Q: The target is a DC-UbP/UBTD2 N-terminal domain-containing protein from Andropogoneae, possibly just one domain of it: MGCAGSTPKVDENSKKLKKPKAWKHTQPITPAQLKQMRDEFWDTAPHYGGQKEIWDALRVAAESDLALAQTIVDSAGIIISNPDMTLCYDERGAKYELPKYVLSEPTNLIRDG

The starting design is a 93-residue minibinder: QSSSELEEQILRFLSSKSPEEAIRILRRLIRVFERLLERYLEKFRRLAESGGEDDEEEEEELERKIEFTQEIIEVLEKIYEEAEKELSSHSSQ

Structure prediction before any mutation:
Amino acid sequence: MGCAGSTPKVDENSKKLKKPKAWKHTQPITPAQLKQMRDEFWDTAPHYGGQKEIWDALRVAAESDLALAQTIVDSAGIIISNPDMTLCYDERGAKYELPKYVLSEPTNLIRDG
Amino acid sequence: QSSSELEEQILRFLSSKSPEEAIRILRRLIRVFERLLERYLEKFRRLAESGGEDDEEEEEELERKIEFTQEIIEVLEKIYEEAEKELSSHSSQ
């Protein structure tokens, strides 16, 4: 099926990314615990669907500032549904859901000081 | 956006990172975009193999994606080489 012009064109104008809202974890956690939670998410999420290159791009974007994250998302053809990146789609319509804990730190992060 | 603007954007993000962390981030970014480029090039090759009945609009979009992705990789590799040189220079002390 190689017909031209019949496929709906995906809007390439992505919404501008915003900082995630402040959130509080159900109990205080350490930076090491947060890192472990994040690593587990990124290691397991691709097994449930989507394309590996999109998951890899989202991982780097989540670790980046807003400006760089925007560039990554736009260049990879990722369609932003929620401006805080918690809900995204690829050009084939696959859904990617990111928990807040991979996108920002909770307000009750334990810091030894 | 121009390649100099992209370079400035990346350098600004990395300015708060240690050289070791910057290199790690850059390596990951390069790998991401190299994999994306491989996917775009494979799709382009398949379009070429299907003959002269290809969707012209799709082919043009793919060419733009390939070119932009190559530009990003070039910028990242430039920054990576500079960071690696700085780390080597530092480690000799």
């Amino acid at each position: 099926m190689g017909c031209a012009g019949s496929t709906p064109k995906v809007d390439e104008n992505s919404k501008k990314l915003k900082k995630p809202k402040a959130w509080k974890h159900t109990q205080p956690i350490t930076p090491a615990q947060l890192k472990q939670m994040r690593d587990e998410f990124w290691d397991t999420a691709p097994h449930y669907g989507g394309q590996k290159e999109i998951w890899d791009a989202l991982r780097v974007a989540a670790e980046s500032d807003l400006a760089l994250a925007q560039t990554i998302v736009d260049s990879a053809g990722i369609i932003i549904s929620n401006p805080d990146m918690t809900l995204c789609y690829d050009e084939r319509g696959a859904k990617y859901e990111l928990p807040k804990y991979v996108l920002s730190e909770p307000t009750n992060l334990i810091r030894d000081g | 956006q121009s390649s100099s603007e992209l370079e400035e954007q990346i350098l600004r993000f990395l300015s708060s990172k240690s050289p070791e962390e910057a290199i790690r981030i850059l390596r990951r970014l390069i790998r991401v975009f190299e994999r994306l480029l491989e996917r775009y090039l494979e799709k382009f090759r398949r379009l070429a193999e299907s003959g002269g009945e290809d969707d012209e609009e799709e082919e043009e979009e793919l060419e733009r994606k390939i070119e932009f992705t190559q530009e990003i990789i070039e910028v990242l590799e430039k920054i990576y080489e500079e960071a690696e040189k700085e780390l080597s220079s530092h480690s000799s002390q």

How does it sit on the target?

A: It uses three helices. On helix 1, Gln9 hydrogen-bonds to target Ala67 and Thr71, and Phe13 lies against target Ser64, Asp65 and Leu68. Helix 2 lays Leu29, Val32, Phe33 and Leu36 over a patch including target Ala57, Val60, Ile72 and Ala76. Its Arg35 and Arg39 pair with target Asp56 and Glu53, and Tyr40 bonds to the backbone of target Ser75. On helix 3, Lys65 pairs with target Glu91.

These structures and all effects on binding are a model's informed guesses, not measurements.

Q: Call the best design so far the template. Imagine a version differing only by Phe13→Asp and Lys65→Met. How would its affinity compare?

A: Predicted affinity is far lower. The edits remove a ring resting on target Leu68 and a salt bridge to target Glu91. The binder cannot be placed reliably, so the new contacts are unknown and neither edit can be singled out.

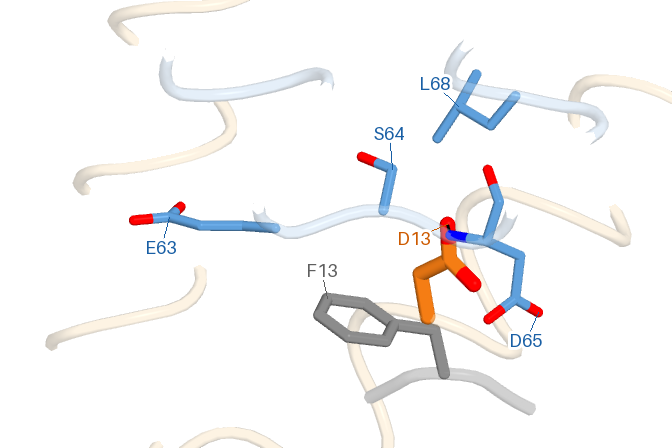
Phe13→Asp, with the old side chain gray, the new one orange, and target Glu63, Ser64, Asp65 and Leu68 blue. Only one of the repeated predictions is pictured each time, with dashes for its possible hydrogen bonds; the text goes by what most predictions agree on, which may be fewer bonds.

Q: Should the design with Glu61→Tyr and Thr69→His be considered a downgrade?

A: No, it is a large predicted upgrade and becomes the template. Neither old helix 3 residue has a lasting contact. Tyr61 now rests against target Glu91 and hydrogen-bonds to it, while His69 lies on target Ser75 and bonds to its backbone. Both plausibly anchor the helix, and removing a negative charge near the target's glutamate may help too.

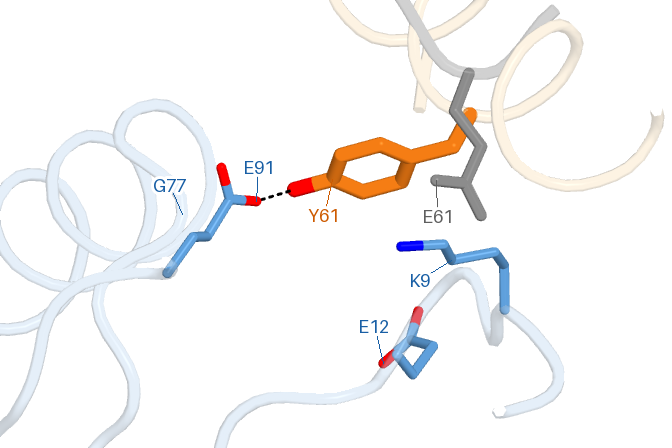
Glu61→Tyr with target Lys9, Glu12, Gly77 and Glu91.

Q: Do Phe13→Asn and Tyr61→Arg damage binding?

A: They do; predicted binding suffers greatly. Asn13 keeps most of the ring's neighbours and bonds to the backbone of target Asp65, but offers less nonpolar surface to target Leu68. Arg61 swaps tyrosine's packing and hydrogen bond for a salt bridge to target Glu91. The new polar contacts apparently fail to repay what is lost.

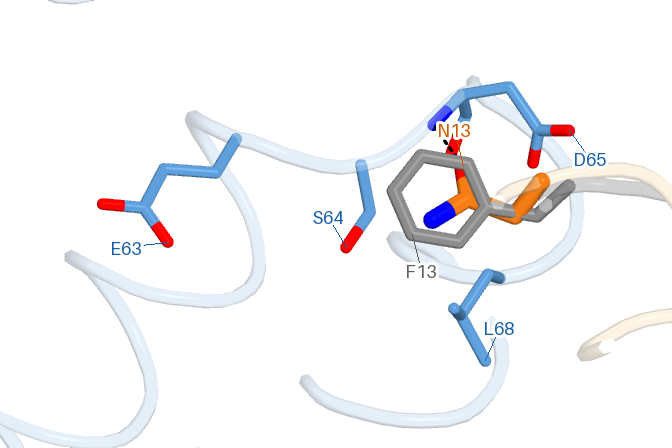
Phe13→Asn with target Glu63, Ser64, Asp65 and Leu68.

Q: Tag the design with Ile10→Val, Phe33→Met and Arg39→Asn: better, worse or tie.

A: A predicted tie, so the template stays. Position 10 only grazes target Leu68 either way, and Met33 takes over the hydrophobic contact with target Ile72. At position 39, a hydrogen bond to target Gln51 gives way to one with target Glu53.

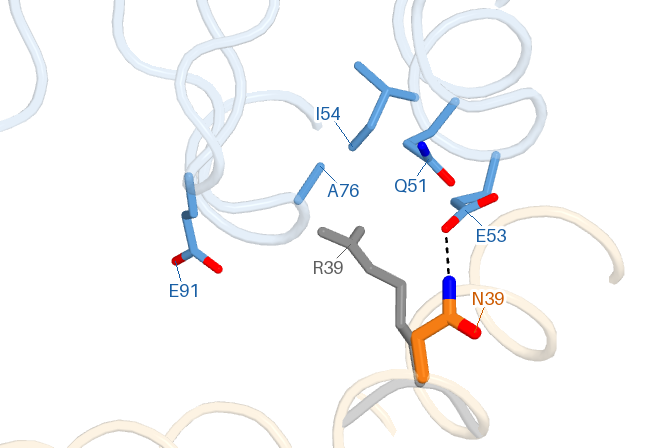
Arg39→Asn with target Gln51, Glu53, Ile54, Ala76 and Glu91.

Q: Imagine the template with Phe13→Leu and Arg39→Gln. How would affinity compare?

A: It is predicted to be much lower. Leu13 holds target Leu68 but no longer reaches target Glu63, Ser64 or Asp65, suggesting that hydrophobicity alone cannot replace a flat ring. Gln39 keeps the bond to target Gln51 and adds target Glu53. Elsewhere, binder Tyr40 loses its bond to target Ser75.

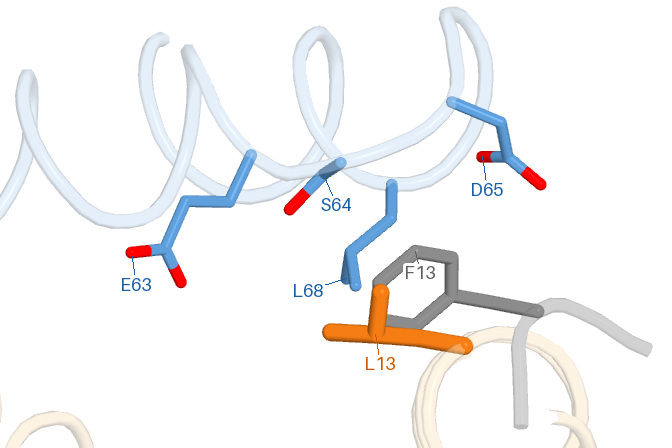
Phe13→Leu with target Glu63, Ser64, Asp65 and Leu68.

Q: Is Phe33→Val with Arg64→Tyr a downgrade?

A: Yes, a large predicted downgrade. Val33 loses the contact with target Ile72, perhaps because it lacks the reach of phenylalanine or methionine. On helix 3, Arg64 only brushes target Lys9, and Tyr64 finds no partner. Either edit could contribute.

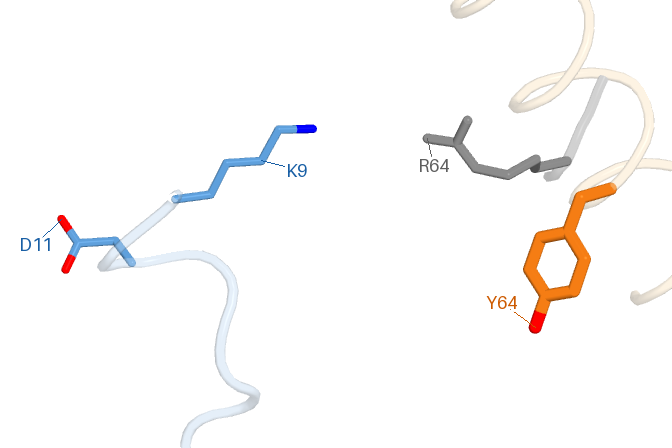
Arg64→Tyr with target Lys9 and Asp11.

Q: Assess whether Tyr40→Phe and Glu57→Arg damage binding.

A: They do; modelled binding falls sharply. Without the hydroxyl, Phe40 cannot bond to the backbone of target Ser75 and Ala76. On helix 3, Glu57 skims target Thr7, Pro8 and Lys9, whereas Arg57 makes no lasting contact, possibly repelled by that lysine. Binder Tyr61 and Lys65 also lose hydrogen bonds, so the hydroxyl need not be the cause.

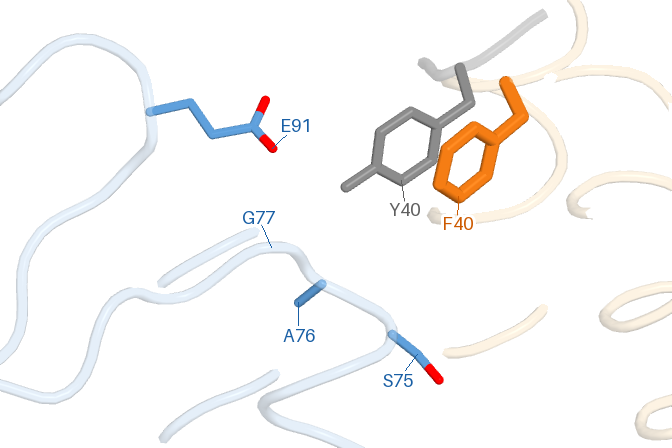
Tyr40→Phe with target Ser75, Ala76, Gly77 and Glu91.

Q: Better, worse or tie for Glu42→Arg, Lys43→Met and Arg46→Glu?

A: Better in the prediction, and these helix 2 edits join the template. Arg42 forms a salt bridge with target Glu53, where Glu42 has no partner. Met43 gives up lysine's bridge to target Glu91, but binder Arg39 picks one up. Position 46, previously out of contact, just reaches target Arg92. Together the charges seem to match the target better.

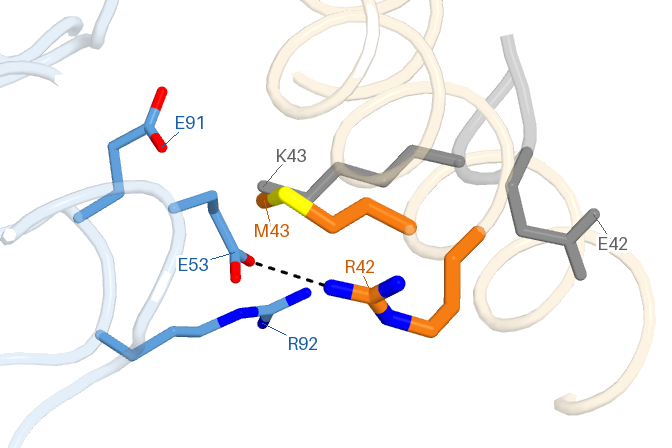
Lys43→Met and Glu42→Arg with target Glu53, Glu91 and Arg92.

Q: Picture this new template with Gln1→Leu, Tyr40→Leu and Tyr61→Phe. How does affinity compare?

A: Expected affinity is lower. Tyr40 bonds to the target backbone from Ser75 to Gly77, and both tyrosines touch and hydrogen-bond to target Glu91. Neither Leu40 nor Phe61 keeps a stable contact, which probably matters more than losing the faint contacts of Gln1 at the binder's tip.

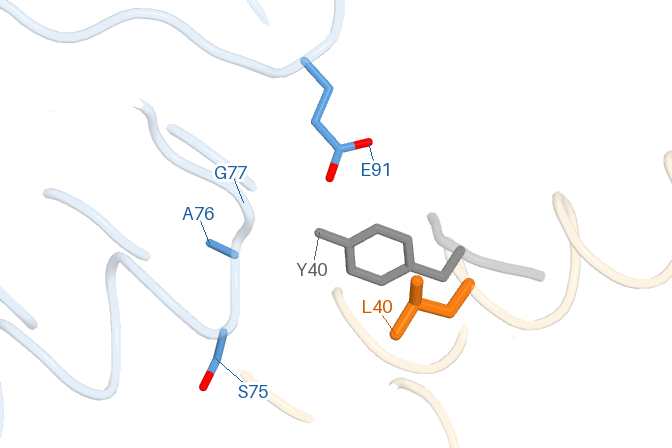
Tyr40→Leu with target Ser75, Ala76, Gly77 and Glu91.

Q: Would Gln1→Leu with Ile10→Val count as a downgrade?

A: No, essentially a lateral move in the model. Leu1 loses glancing contacts with target Thr71, Asp74 and Ser75, and Val10 skims target Leu68 as isoleucine does. Both positions look peripheral, which points to the tyrosine edits as the source of the previous drop.

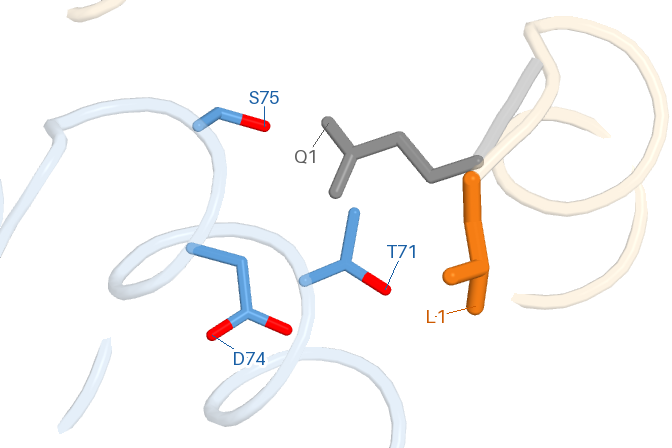
Gln1→Leu with target Thr71, Asp74 and Ser75.

Q: Do Gln9→Ala and Tyr40→Phe harm binding?

A: They don't; predicted binding is stable. Ala9 gives up target Ala67 and the bond to target Thr71, settling on target Leu68. Phe40 loses tyrosine's hydrogen bonds but rests on target Ala76. In this setting, the ring seems able to serve without its hydroxyl.

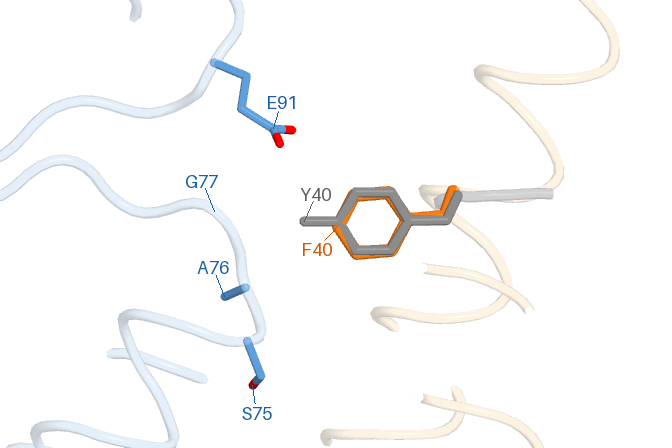
Tyr40→Phe with target Ser75, Ala76, Gly77 and Glu91.

Q: Tag Leu11→Arg with Arg35→Ala as better, worse or tie.

A: A computed tie. Position 11 on helix 1 stays out of the interface. Ala35 loses the salt bridge to target Asp56 but also removes a positive charge beside target Lys52, and those effects may cancel.

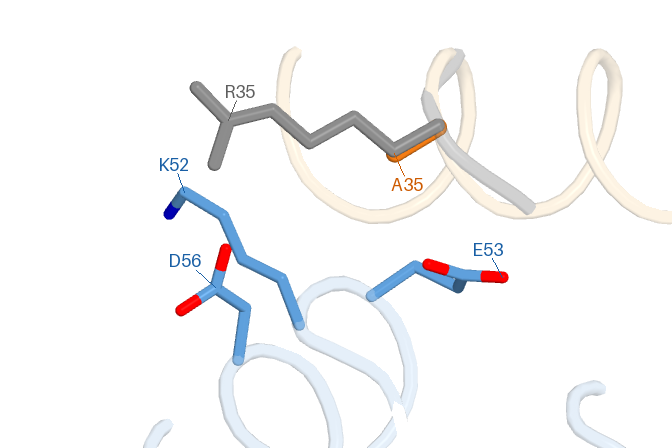
Arg35→Ala with target Lys52, Glu53 and Asp56.

Q: Suppose only Phe68→Met and His69→Arg differ from the template. What happens to affinity?

A: It is predicted to be far lower. Position 68 grazes target Ser75 before and after. Arg69 keeps the bond to that serine's backbone but loses histidine's packing, while binder Tyr40 loses its bonds to target Ala76 and Gly77. A compact ring may fit here better than a long charged chain, though the edits are not separated.

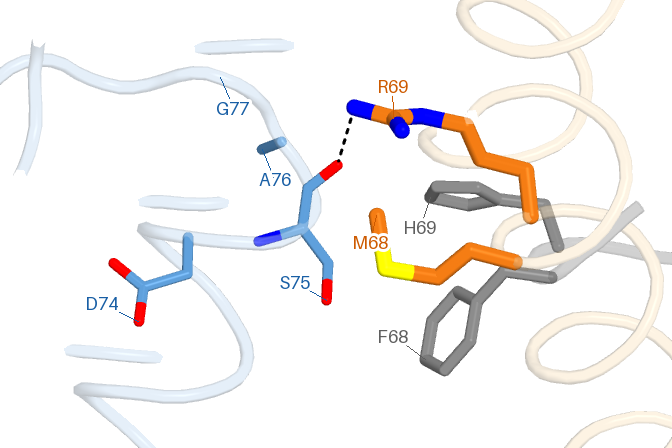
His69→Arg and Phe68→Met with target Asp74, Ser75, Ala76 and Gly77.

Q: Is the design with Phe13→Asn and Phe68→Met a step down?

A: Yes, a predicted downgrade. Asn13 hydrogen-bonds to target Asp65 and still meets target Leu68, but lets go of target Ser64. Met68 sits more firmly on target Ser75 than phenylalanine does. The lost ring at 13 is a plausible cause, although Met68 cannot be cleared.

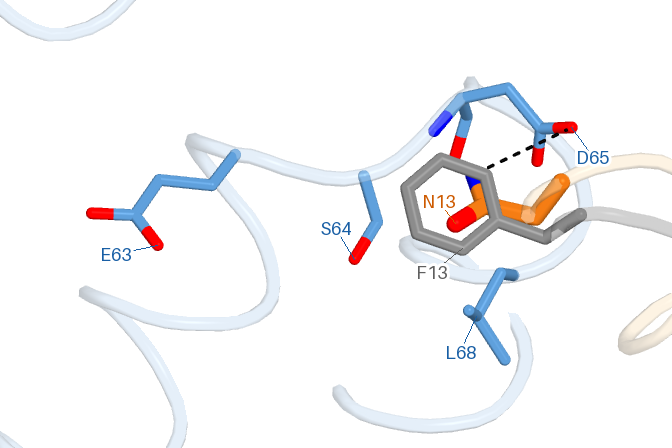
Phe13→Asn with target Glu63, Ser64, Asp65 and Leu68.

Q: Assess whether Phe13→Tyr, Tyr61→Arg and Lys78→Arg damage binding.

A: They don't; modelled binding holds steady. Tyr13 preserves the ring's packing and adds a bond to the backbone of target Glu63. Arg61 trades tyrosine's contacts for a salt bridge to target Glu91, and position 78 on helix 3 stays clear of the target. This suggests that Asn13 is the costlier edit in the earlier design with Arg61, though the templates differ.

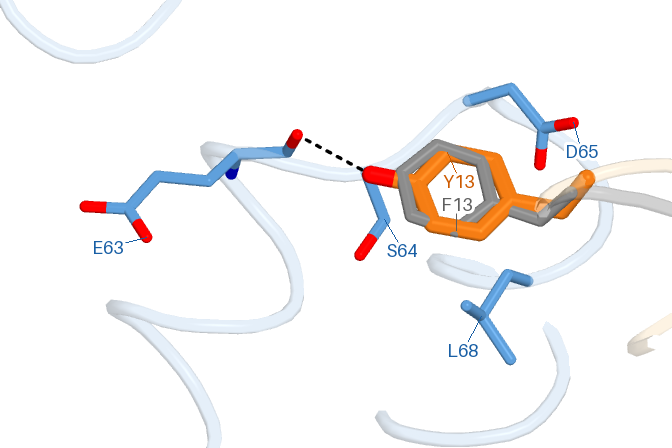
Phe13→Tyr with target Glu63, Ser64, Asp65 and Leu68.

Q: Which tag fits Gln1→Lys, Tyr40→Phe and Glu58→Ser: better, worse or tie?

A: Tie, by prediction. Phe40 again replaces tyrosine's hydrogen bonds with packing against target Ala76. Lys1 and, on helix 3, Ser58 shed only marginal contacts, the latter with target Lys9. With phenylalanine tolerated again, its earlier drop may reflect Glu57→Arg or the older template.

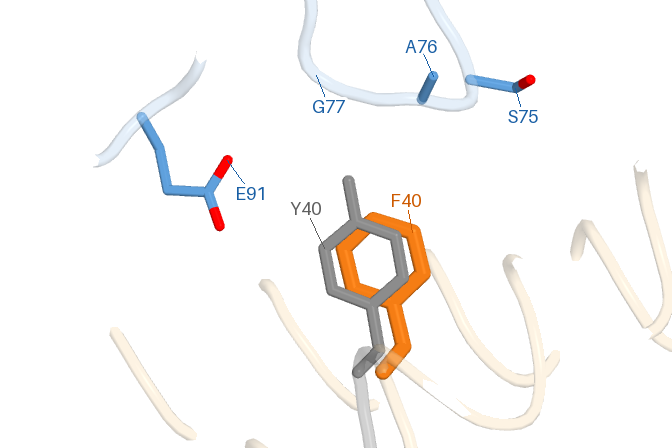
Tyr40→Phe with target Ser75, Ala76, Gly77 and Glu91.

Q: Imagine a design with Gln1→Met, Phe13→Leu and Leu36→Ile. How would its affinity compare?

A: Computed affinity is much lower. Met1 loses only faint contacts, and Ile36 meets target Ala76 as leucine does. Leu13 again keeps target Leu68 while losing target Ser64 and Asp65. That makes it the leading suspect, though helix 2 also loses contacts with target Glu53 and Asp56.

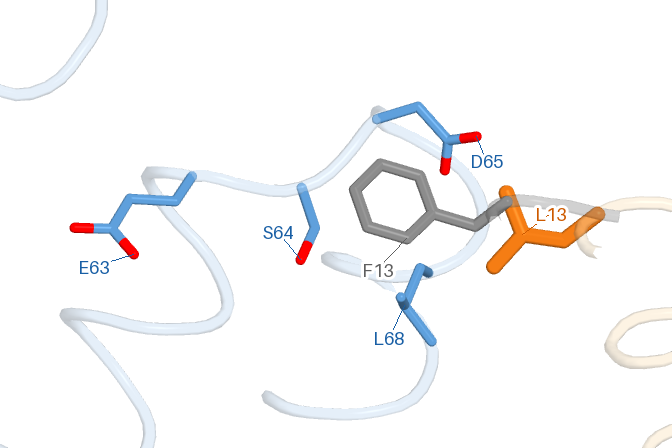
Phe13→Leu with target Glu63, Ser64, Asp65 and Leu68.

Q: Should Val32→Thr with Glu58→Asp be considered a downgrade?

A: No, the prediction is a sideways move. Threonine is shaped much like valine and stays on target Ala57 and Val60, though it loses target Asp56. The shorter Asp58 gives up only a light touch on target Lys9.

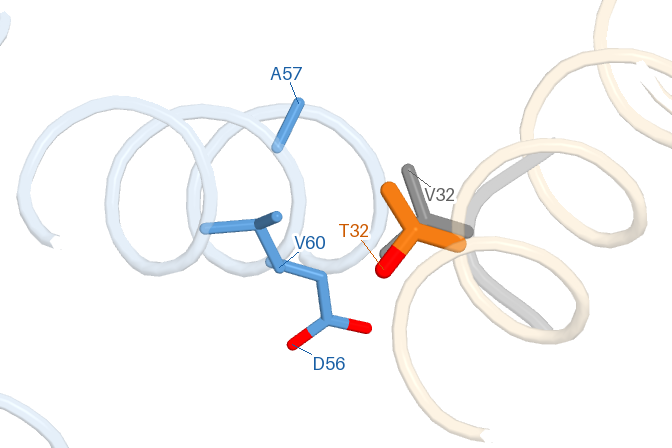
Val32→Thr with target Asp56, Ala57 and Val60.

Q: Do Phe13→His and Asp55→Asn hurt binding?

A: They don't; expected binding is about the same. His13 covers target Ser64, Asp65 and Leu68 as phenylalanine does and hydrogen-bonds to the aspartate, consistent with a preference for a flat ring. Position 55, in a binder loop, has no stable contact either way.

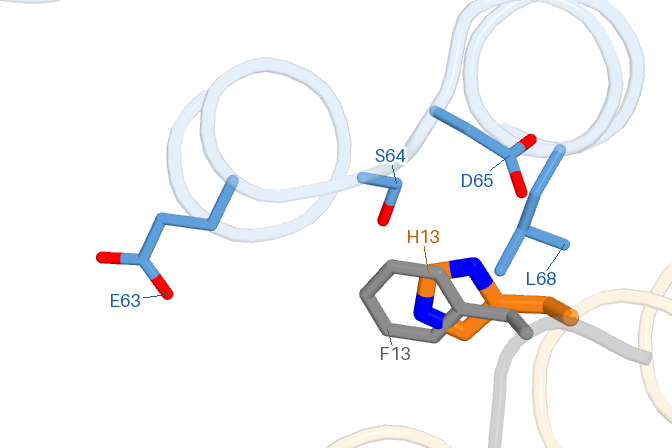
Phe13→His with target Glu63, Ser64, Asp65 and Leu68.

Q: Which design is best overall?

A: The template carrying Glu42→Arg, Lys43→Met, Arg46→Glu, Glu61→Tyr and Thr69→His. Its interface is modelled with confidence, and it is predicted to bind far better than the start: QSSSELEEQILRFLSSKSPEEAIRILRRLIRVFERLLERYLRMFRELAESGGEDDEEEEEYLERKIEFHQEIIEVLEKIYEEAEKELSSHSSQ

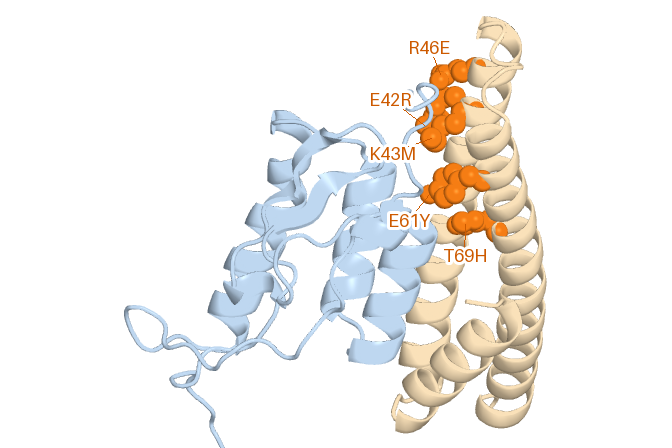
The final complex, with the target pale blue, the binder pale orange and side chains that differ from the start as orange spheres.

Q: What does this target want from a binder?

A: The predictions favor an aromatic ring at binder position 13, spanning target Ser64, Asp65 and Leu68; phenylalanine, tyrosine and histidine all serve. Along helix 2, they favor mostly nonpolar side chains at 29, 32 and 36 over target Val60 and Ala76, with threonine tolerated at 32 and phenylalanine or methionine at 33.

Around target Ser75, they favor histidine at 69 and an aromatic ring at 40, with binder Lys65 also bonding to the backbone. Target Glu53 and Glu91 suit positive charges or hydrogen-bond donors, such as arginine at 39 and 42 and tyrosine or arginine at 61.

They disfavor designs with aspartate, asparagine or leucine at 13, valine at 33, arginine at 57 or 69, or leucine at 40 combined with phenylalanine at 61. Each of those edits comes with others, so their individual costs remain inferences.